User: What surface does this antibody Fv cover on its target, a bacterial VOC domain-containing protein?

Target: MVKTIQYRFHHIGIPTTVKREGERYSSTFKMYTSGGEESPYRIQYHRFEEDCPLHPLIKTKTHVAFQVDDLQAAIAGQEIILGPYEPFNGFKVAMIIDSDSPIELIETTLSEEEIWYKHHNNSVIYPEDGLT

Starting binder: VH: EVQLVQSGAEVKKPGSSVKVSCKASGGSFRTSVFSWVRQAPGQGLEWMGGIDILFGEINYAQKFQGRVTITADESTSTAYMELSSLRSEDTAVYYCARSQVADWGMEIWGQGTLVTVSS VL: NFMLTQPHSVSESPGKTVTISCTRSSGNIGNYYVYWYQQRPGSAPTTVIYRNDKRPSGVPDRFSGSIDSSSNSASLTISGLKTEDEADYYCQSSDEKRQEGVFGGGTKLTVL

Structure prediction before any mutation:
């Protein structure tokens, strides 16, 4: 039996070549990110270094991100271009392609406040934040 | 600079197993993909499988499914490939190779390990 | 799954330009990075092109990579051919499900 998957808007990620104020670097993916959860519209901007290893569509196309209750169900049968992986504990992500458009899918049990706090402490994307 | 150093050559009997090590130095082991590639005498390169450390993903080429096991030990920065039920056709040079997260390309190659399967 | 098809061999004179093709049988080649490896006899492979068109440090700029979406193919181009370029060349890319890294059959380059 196939359950209906609920897709709840989370954010939009927009590739940019313009250096933005307040951007943060990820040494893991060799990219800069600015904007995001502090914006009322949840728009992130990503600036990619030449040597960024991410999929070409991630580096060139705007993506929309949705929260889902079951990431494995949501990615079943889909063309996956990133992950699934857990950038920090309790926060699972994958990216798929829908008709040449990248879609980000997020499964988490964390509140937005817990995401902000735990992101600071256990980030794979920003290794300098982690305590071991 | 990143380097990959593999274990030495081995001579094995049919039906046995071989485990080849690949010690990485330099770079970030945690954000690496390690692939295993073999080359039989006079033949081309053949991808056997790989491990993406960050994503915790292990993939095997369909031809080797059930005979190959790929593991990694972050504490020693070493990747391993074990091939079981060896046959004479498994005589080859076995290479490890390393790339960055999310891509099965090969940026750095090990020196190779000759495995000879004979009676 | 998919295949990467390369010519078995190519040859060209020193100082000339050669192009080695790598055609993907299914899926859009532009969605999956292509790598090119050089292997001289008796040696381990080395990477000459990564992520479609980038050169590792130490690889001469006469080596270049390109993608042609209309023919669903990648190309390695070597200009100003030298006798030291005589080697086997392999392309490699991943499958559409990110489960395998697949090699082309290899191309023997002879510099006459």
């Amino acid at each position: 039996m196939v359950k209906t998957i609920q897709y709840r808007f989370h954010h939009i990620g927009i590739p940019t070549t313009v250096k933005r104020e307040g951007e943060r670097y990820s040494s893991t993916f060799k990219m800069y990110t600015s904007g995001g959860e502090e914006s009322p519209y949840r728009i992130q901007y990503h600036r990619f270094e030449e040597d960024c290893p991410l999929h070409p569509l991630i580096k060139t196309k705007t993506h929309v991100a949705f929260q889902v209750d079951d990431l494995q169900a949501a990615i079943a049968g889909q063309e996956i271009i990133l992950g699934p992986y857990e950038p920090f504990n309790g926060f699972k992500v994958a990216m798929i392609i829908d008709s040449d458009s990248p879609i980000e899918l997020i499964e988490t049990t964390l509140s937005e406040e817990e995401i902000w706090y735990k992101h600071h402490n256990n980030s794979v994307i920003y290794p300098e934040d982690g305590l071991t | 600079e990143v380097q990959l150093v593999q274990s030495g050559a081995e001579v094995k009997k049919p039906g046995s197993s071989v485990k080849v090590s690949c010690k990485a130095s330099g770079g970030s082991f945690r954000t690496s993909v390690f692939s295993w590639v073999r080359q039989a005498p006079g033949q081309g390169l053949e991808w056997m499988g790989g491990i993406d450390i960050l994503f915790g993903e292990i993939n095997y080429a369909q031809k080797f499914q059930g005979r190959v096991t790929i593991t990694a030990d972050e504490s020693t920065s070493t990747a391993y490939m074990e091939l079981s039920s060896l046959r004479s056709e498994d005589t080859a040079v076995y290479y490890c190779a390393r790339s960055q997260v999310a891509d099965w390309g090969m940026e750095i190659w090990g020196q190779g390990t000759l495995v000879t399967v004979s009676s | 799954n998919f295949m990467l098809t390369q010519p078995h061999s190519v040859s060209e004179s020193p100082g000339k330009t050669v192009t080695i093709s790598c055609t993907r049988s299914s899926g859009n080649i532009g969605n999956y990075y292509v790598y090119w490896y050089q292997q001289r006899p008796g040696s381990a492979p080395t990477t000459v092109i990564y992520r479609n068109d980038k050169r590792p440090s130490g690889v001469p700029d006469r080596f270049s990579g390109s993608i042609d979406s209309s023919s669903n193919s990648a190309s390695l181009t070597i200009s100003g051919l030298k006798t030291e370029d005589e080697a086997d060349y392999y392309c490699q890319s991943s499958d559409e499900k990110r489960q395998e890294g697949v090699f082309g059959g290899g191309t023997k380059l002879t510099v006459l």

Advisor: Mostly loops. VL lies along target E50 to K59 and reaches E79, while VH meets target F29, K30, P53, V124 and the stretch from L82 to Y85. Numbering is sequential along each chain. None of these binders has been made or assayed, so structures and outcomes alike are predictions.

User: Is VL N31H an upgrade over the start?

Advisor: No, it's a predicted sideways move. This CDR-L1 position keeps its backbone hydrogen bond to target H55. Histidine adds contact with target L57 and a hydrogen bond to D100, without evident benefit, so the start remains the running best.

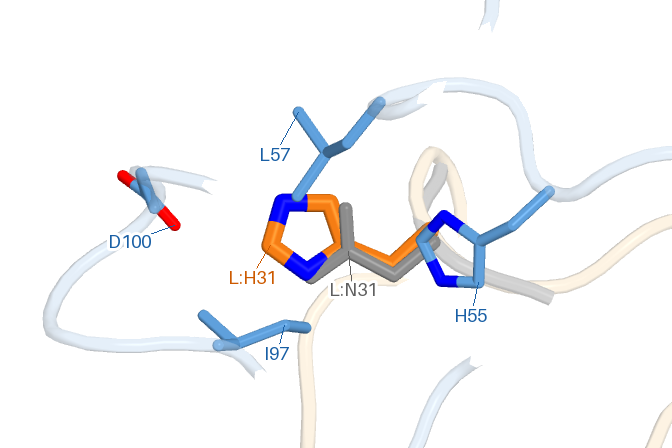
VL N31H, with the old side chain gray, the new one orange, and target H55, L57, I97 and D100 blue. Dashes in these pictures mark polar contacts in a single prediction; a bond that most other predictions lack is treated as absent in the text.

User: What's the effect of VL R51N on binding?

Advisor: Negative, and strongly so in the prediction. The CDR-L2 arginine forms a salt bridge with target D51, hydrogen-bonds to its backbone and rests against P53. Asparagine probably lacks the necessary reach and charge, though this candidate cannot be placed reliably on the target.

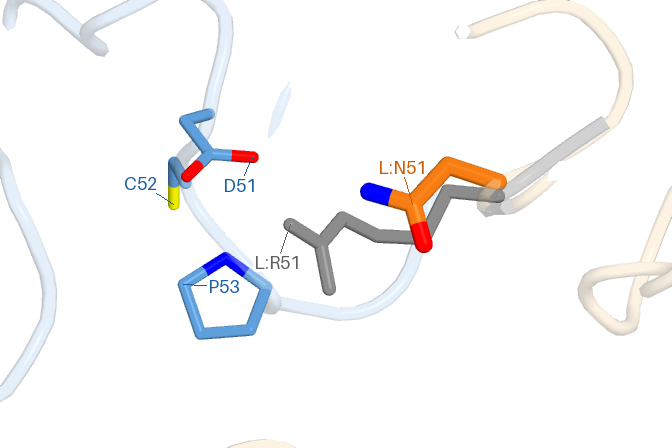
VL R51N laid onto the earlier design's pose, with target D51, C52 and P53.

User: Tag VL R51K as better, worse or tie.

Advisor: Worse, by a wide computed margin. Again the binding geometry is uncertain. Lysine keeps the charge, which suggests that target D51 and P53 also need arginine's flat, branched hydrogen-bonding group. Arginine stays.

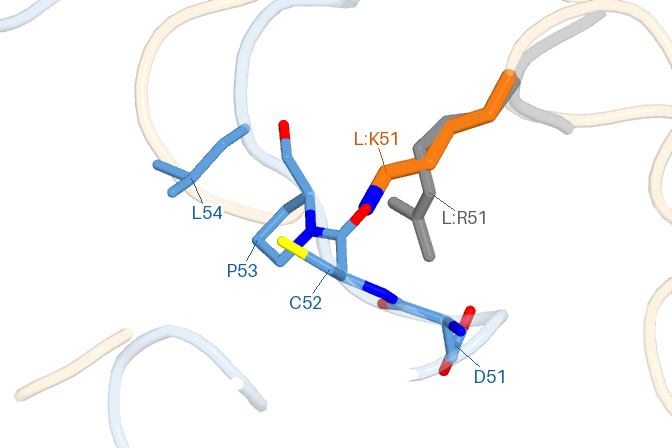
VL R51K laid onto the earlier design's pose, with target D51 through L54.

User: With VL E96Y, is the complex more or less stable?

Advisor: More stable, as modelled, and this candidate becomes the running best. The CDR-L3 glutamate only grazes target E79 and I80, whereas tyrosine settles against I81. Covering a hydrophobic side chain and removing an acid near another acid may both help. VL K97 also gains contact with target E79, while VL N31 loses its packing against H55.

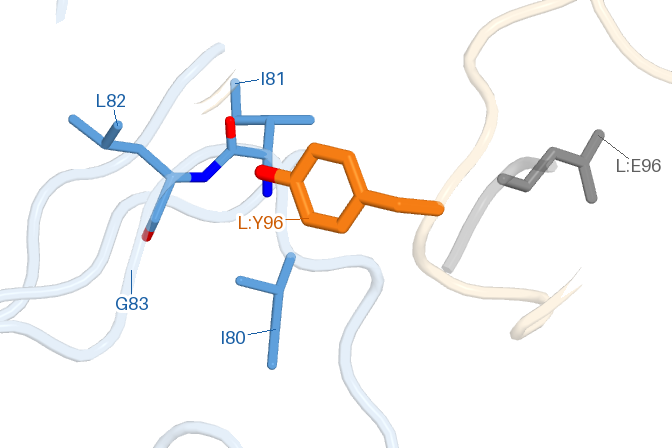
VL E96Y with target I80 through G83, the old binder laid onto the new pose.

User: Assume VH Q100L goes in. Is binding predicted to drop?

Advisor: Yes, it's predicted to drop sharply. In the running best, this CDR-H3 glutamine hydrogen-bonds to target K30 and D51 and leans on P53. Leucine cannot make those bonds and only brushes P53. VL Y33 and Y50 lose hydrogen bonds too, and new contacts from VH L54 and A102 apparently fail to compensate.

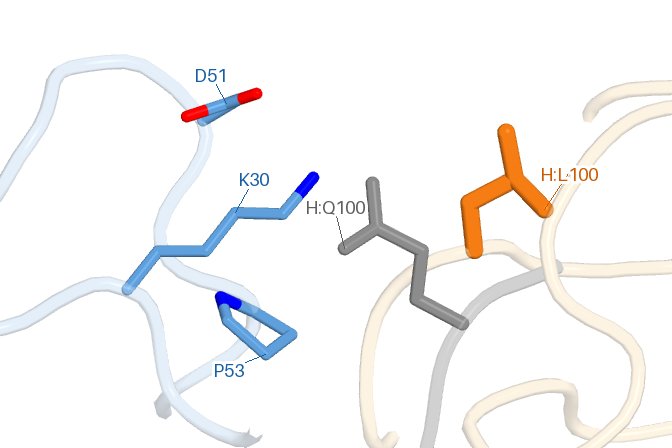
VH Q100L with target K30, D51 and P53.

User: How does VH D103L affect recognition of the target?

Advisor: Predicted recognition suffers badly. Leucine at this CDR-H3 position sits closer against target P53 than aspartate does, but VL R51 loses its own contact there, while gaining a bond to the C52 backbone. VH V101 lets go of target F29, and VL Y50 of D51. The change may unsettle its neighbours.

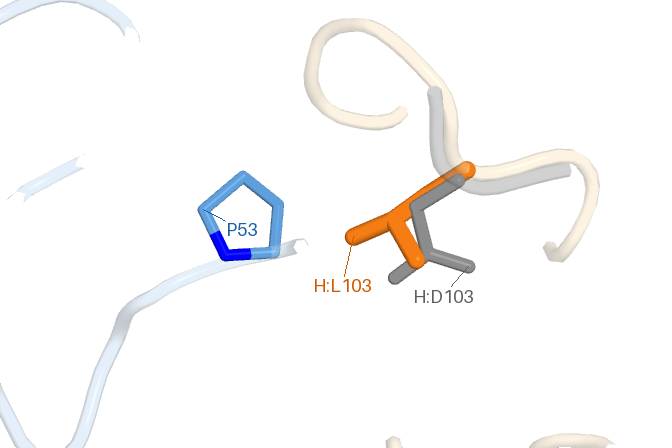
VH D103L with target P53.

User: Is VH F55L an upgrade over the running best?

Advisor: No, it's a large predicted downgrade. The CDR-H2 phenylalanine spans target F29, L82, G83 and Y85, and leucine reaches only Y85. This patch seems to need the breadth of a ring.

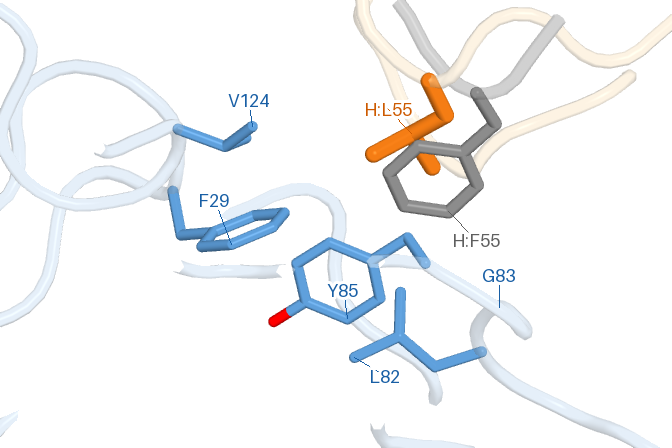
VH F55L with target F29, L82, G83, Y85 and V124.

User: What's the effect of VL R51V?

Advisor: Negative, with a large loss expected. Valine makes no lasting target contact, giving up D51 and P53. The links from VH Q100 to target K30, VH V101 to F29 and VL Y50 to D51 also vanish, so arginine may brace the surrounding interface.

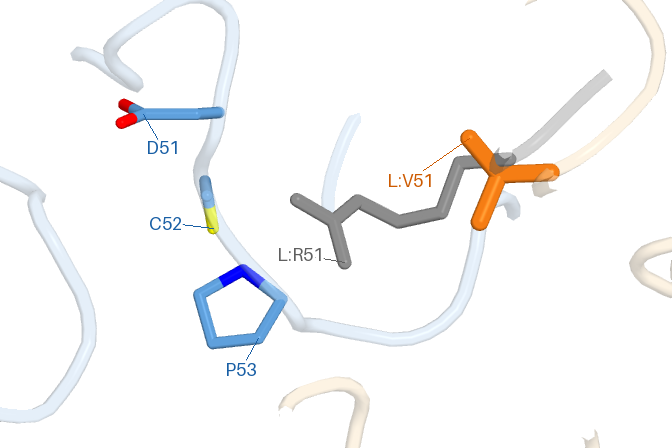
VL R51V with target D51, C52 and P53.

User: Better, worse or tie for VH E57Q?

Advisor: Better in the prediction, so it joins VL E96Y in the running best. The CDR-H2 glutamate has no consistent partner, but glutamine hydrogen-bonds to the target backbone at G83 and P84. A likely reason is that an amide can donate to carbonyl oxygens, which a carboxylate cannot.

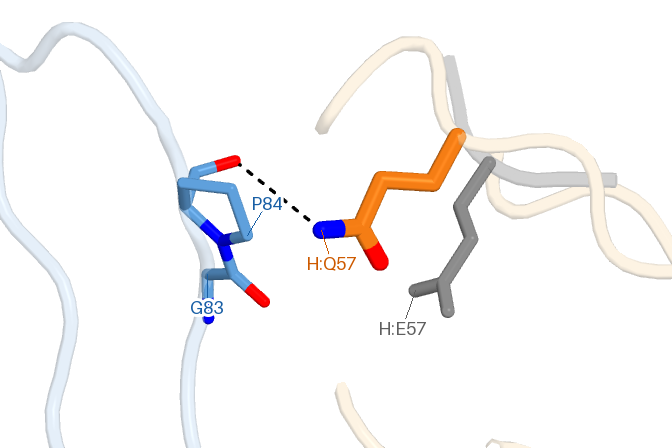
VH E57Q with target G83 and P84.

User: If VH V33T goes in, is the complex more or less stable?

Advisor: About equally stable, as computed. Neither valine nor the similarly shaped threonine holds onto the target from this CDR-H1 position. Valine stays.

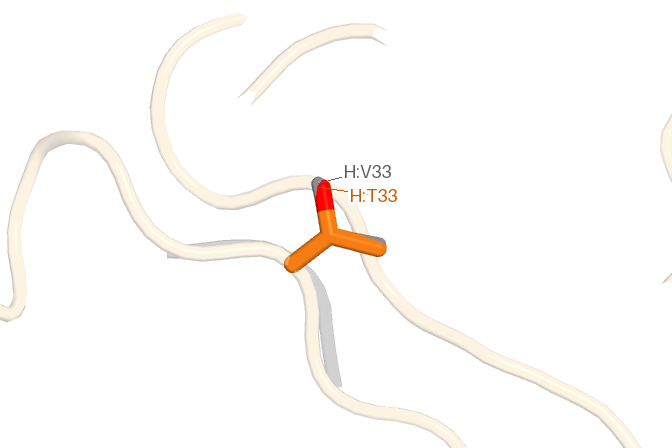
VH V33T, with no target residue close enough to draw.

User: Suppose VH A102Y is introduced. Does predicted binding drop?

Advisor: No, it's predicted to stay level. The CDR-H3 alanine skims target I81 and L82, while tyrosine presses against both and hydrogen-bonds to the G83 backbone. However, VH Q100 loses contact with target P53, and VH V101 with F29, perhaps cancelling the gain. Alanine stays.

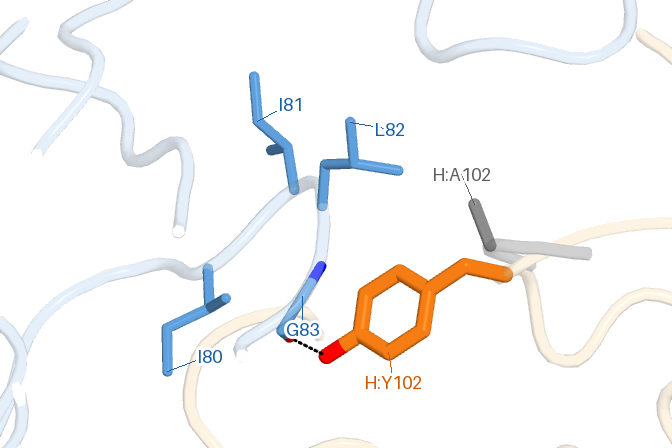
VH A102Y with target I80 through G83.

User: What does VL K97R do to recognition?

Advisor: Modelled recognition looks essentially the same. Either basic residue in CDR-L3 lies against target E79. Arginine's extra hydrogen bond to the target G77 backbone brings no clear advantage, so lysine stays.

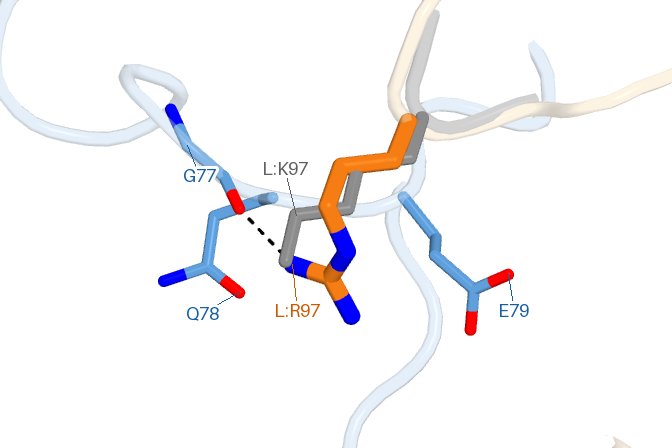
VL K97R with target G77, Q78 and E79.

User: Does VL S94F count as an upgrade?

Advisor: Yes, it's a predicted upgrade, and it enters the running best. Neither residue at this CDR-L3 position keeps in touch with the target, so direct contacts don't explain it. Elsewhere, VH V101 gains target T28, VL Y32 gains H55, and the bond from VH Q100 to D51 reappears. The ring may help position the binder's loops from within.

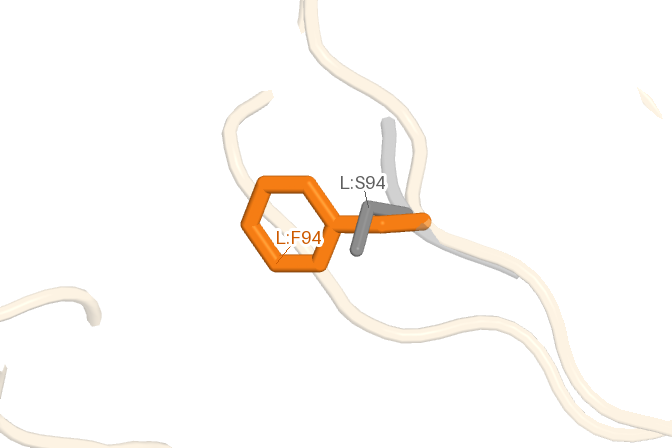
VL S94F, with no target residue close enough to draw.

User: How does VL Y50H affect binding?

Advisor: Neutral, by prediction. This framework tyrosine hydrogen-bonds to target D51, while histidine finds no regular partner. That bond seems dispensable, but the change is not kept.

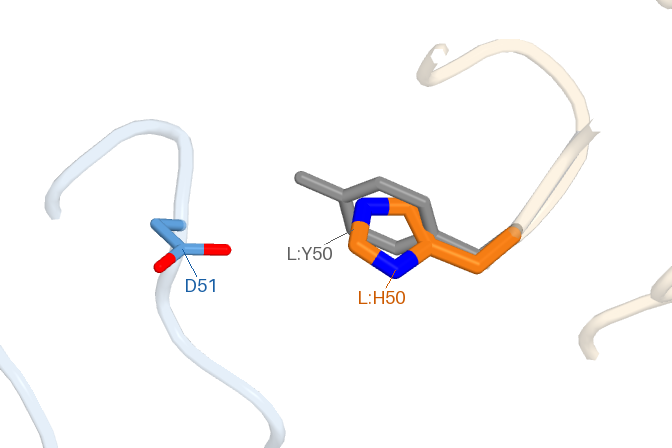
VL Y50H with target D51.

User: Which tag fits VL Y32D: better, worse or tie?

Advisor: A computed tie, so tyrosine stays. In CDR-L1 it touches target H55 and hydrogen-bonds to E79. Aspartate bonds to H55 instead, which may offset both its like charge near E79 and the loss of a backbone bond between VL Y96 and target I80.

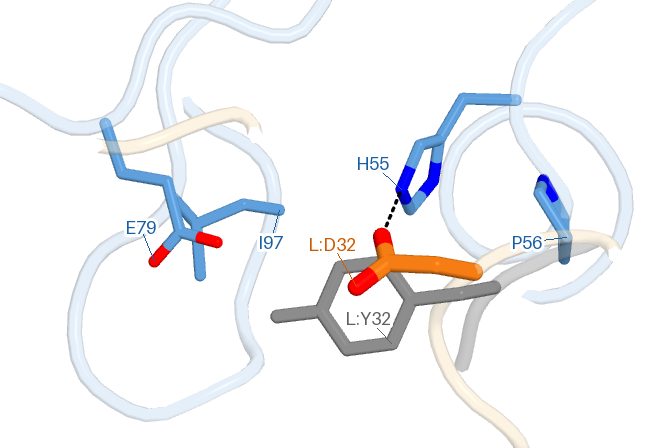
VL Y32D with target H55, P56, E79 and I97.

User: Which candidate ranks highest, and what does this target want from a binder?

Advisor: The one combining VL E96Y, VH E57Q and VL S94F, which is predicted to bind far better than the start.

Its sequence: VH: EVQLVQSGAEVKKPGSSVKVSCKASGGSFRTSVFSWVRQAPGQGLEWMGGIDILFGQINYAQKFQGRVTITADESTSTAYMELSSLRSEDTAVYYCARSQVADWGMEIWGQGTLVTVSS VL: NFMLTQPHSVSESPGKTVTISCTRSSGNIGNYYVYWYQQRPGSAPTTVIYRNDKRPSGVPDRFSGSIDSSSNSASLTISGLKTEDEADYYCQSFDYKRQEGVFGGGTKLTVL

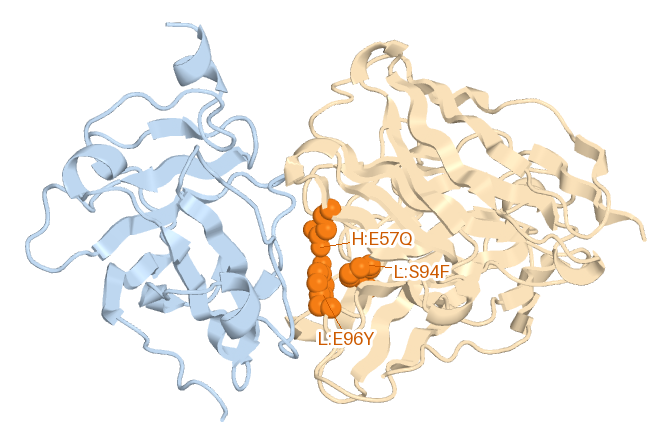
The final complex, with the target pale blue, the binder pale orange and side chains that differ from the start as orange spheres.

The predictions favor an interface carried by arginine at VL 51 against target D51 and P53, a hydrogen-bonding glutamine at VH 100 reaching K30 and D51, and an aromatic ring at VH 55 over F29, L82 and Y85. They prefer neutral partners to glutamate along target I80 to P84, with tyrosine at VL 96 and glutamine at VH 57, plus phenylalanine at VL 94, probably for indirect support.

They disfavor replacing VL R51, even with lysine, and putting leucine at VH 55, 100 or 103. Extra contacts alone, as at VL 31, VL 97 and VH 102, do not ensure better predicted binding.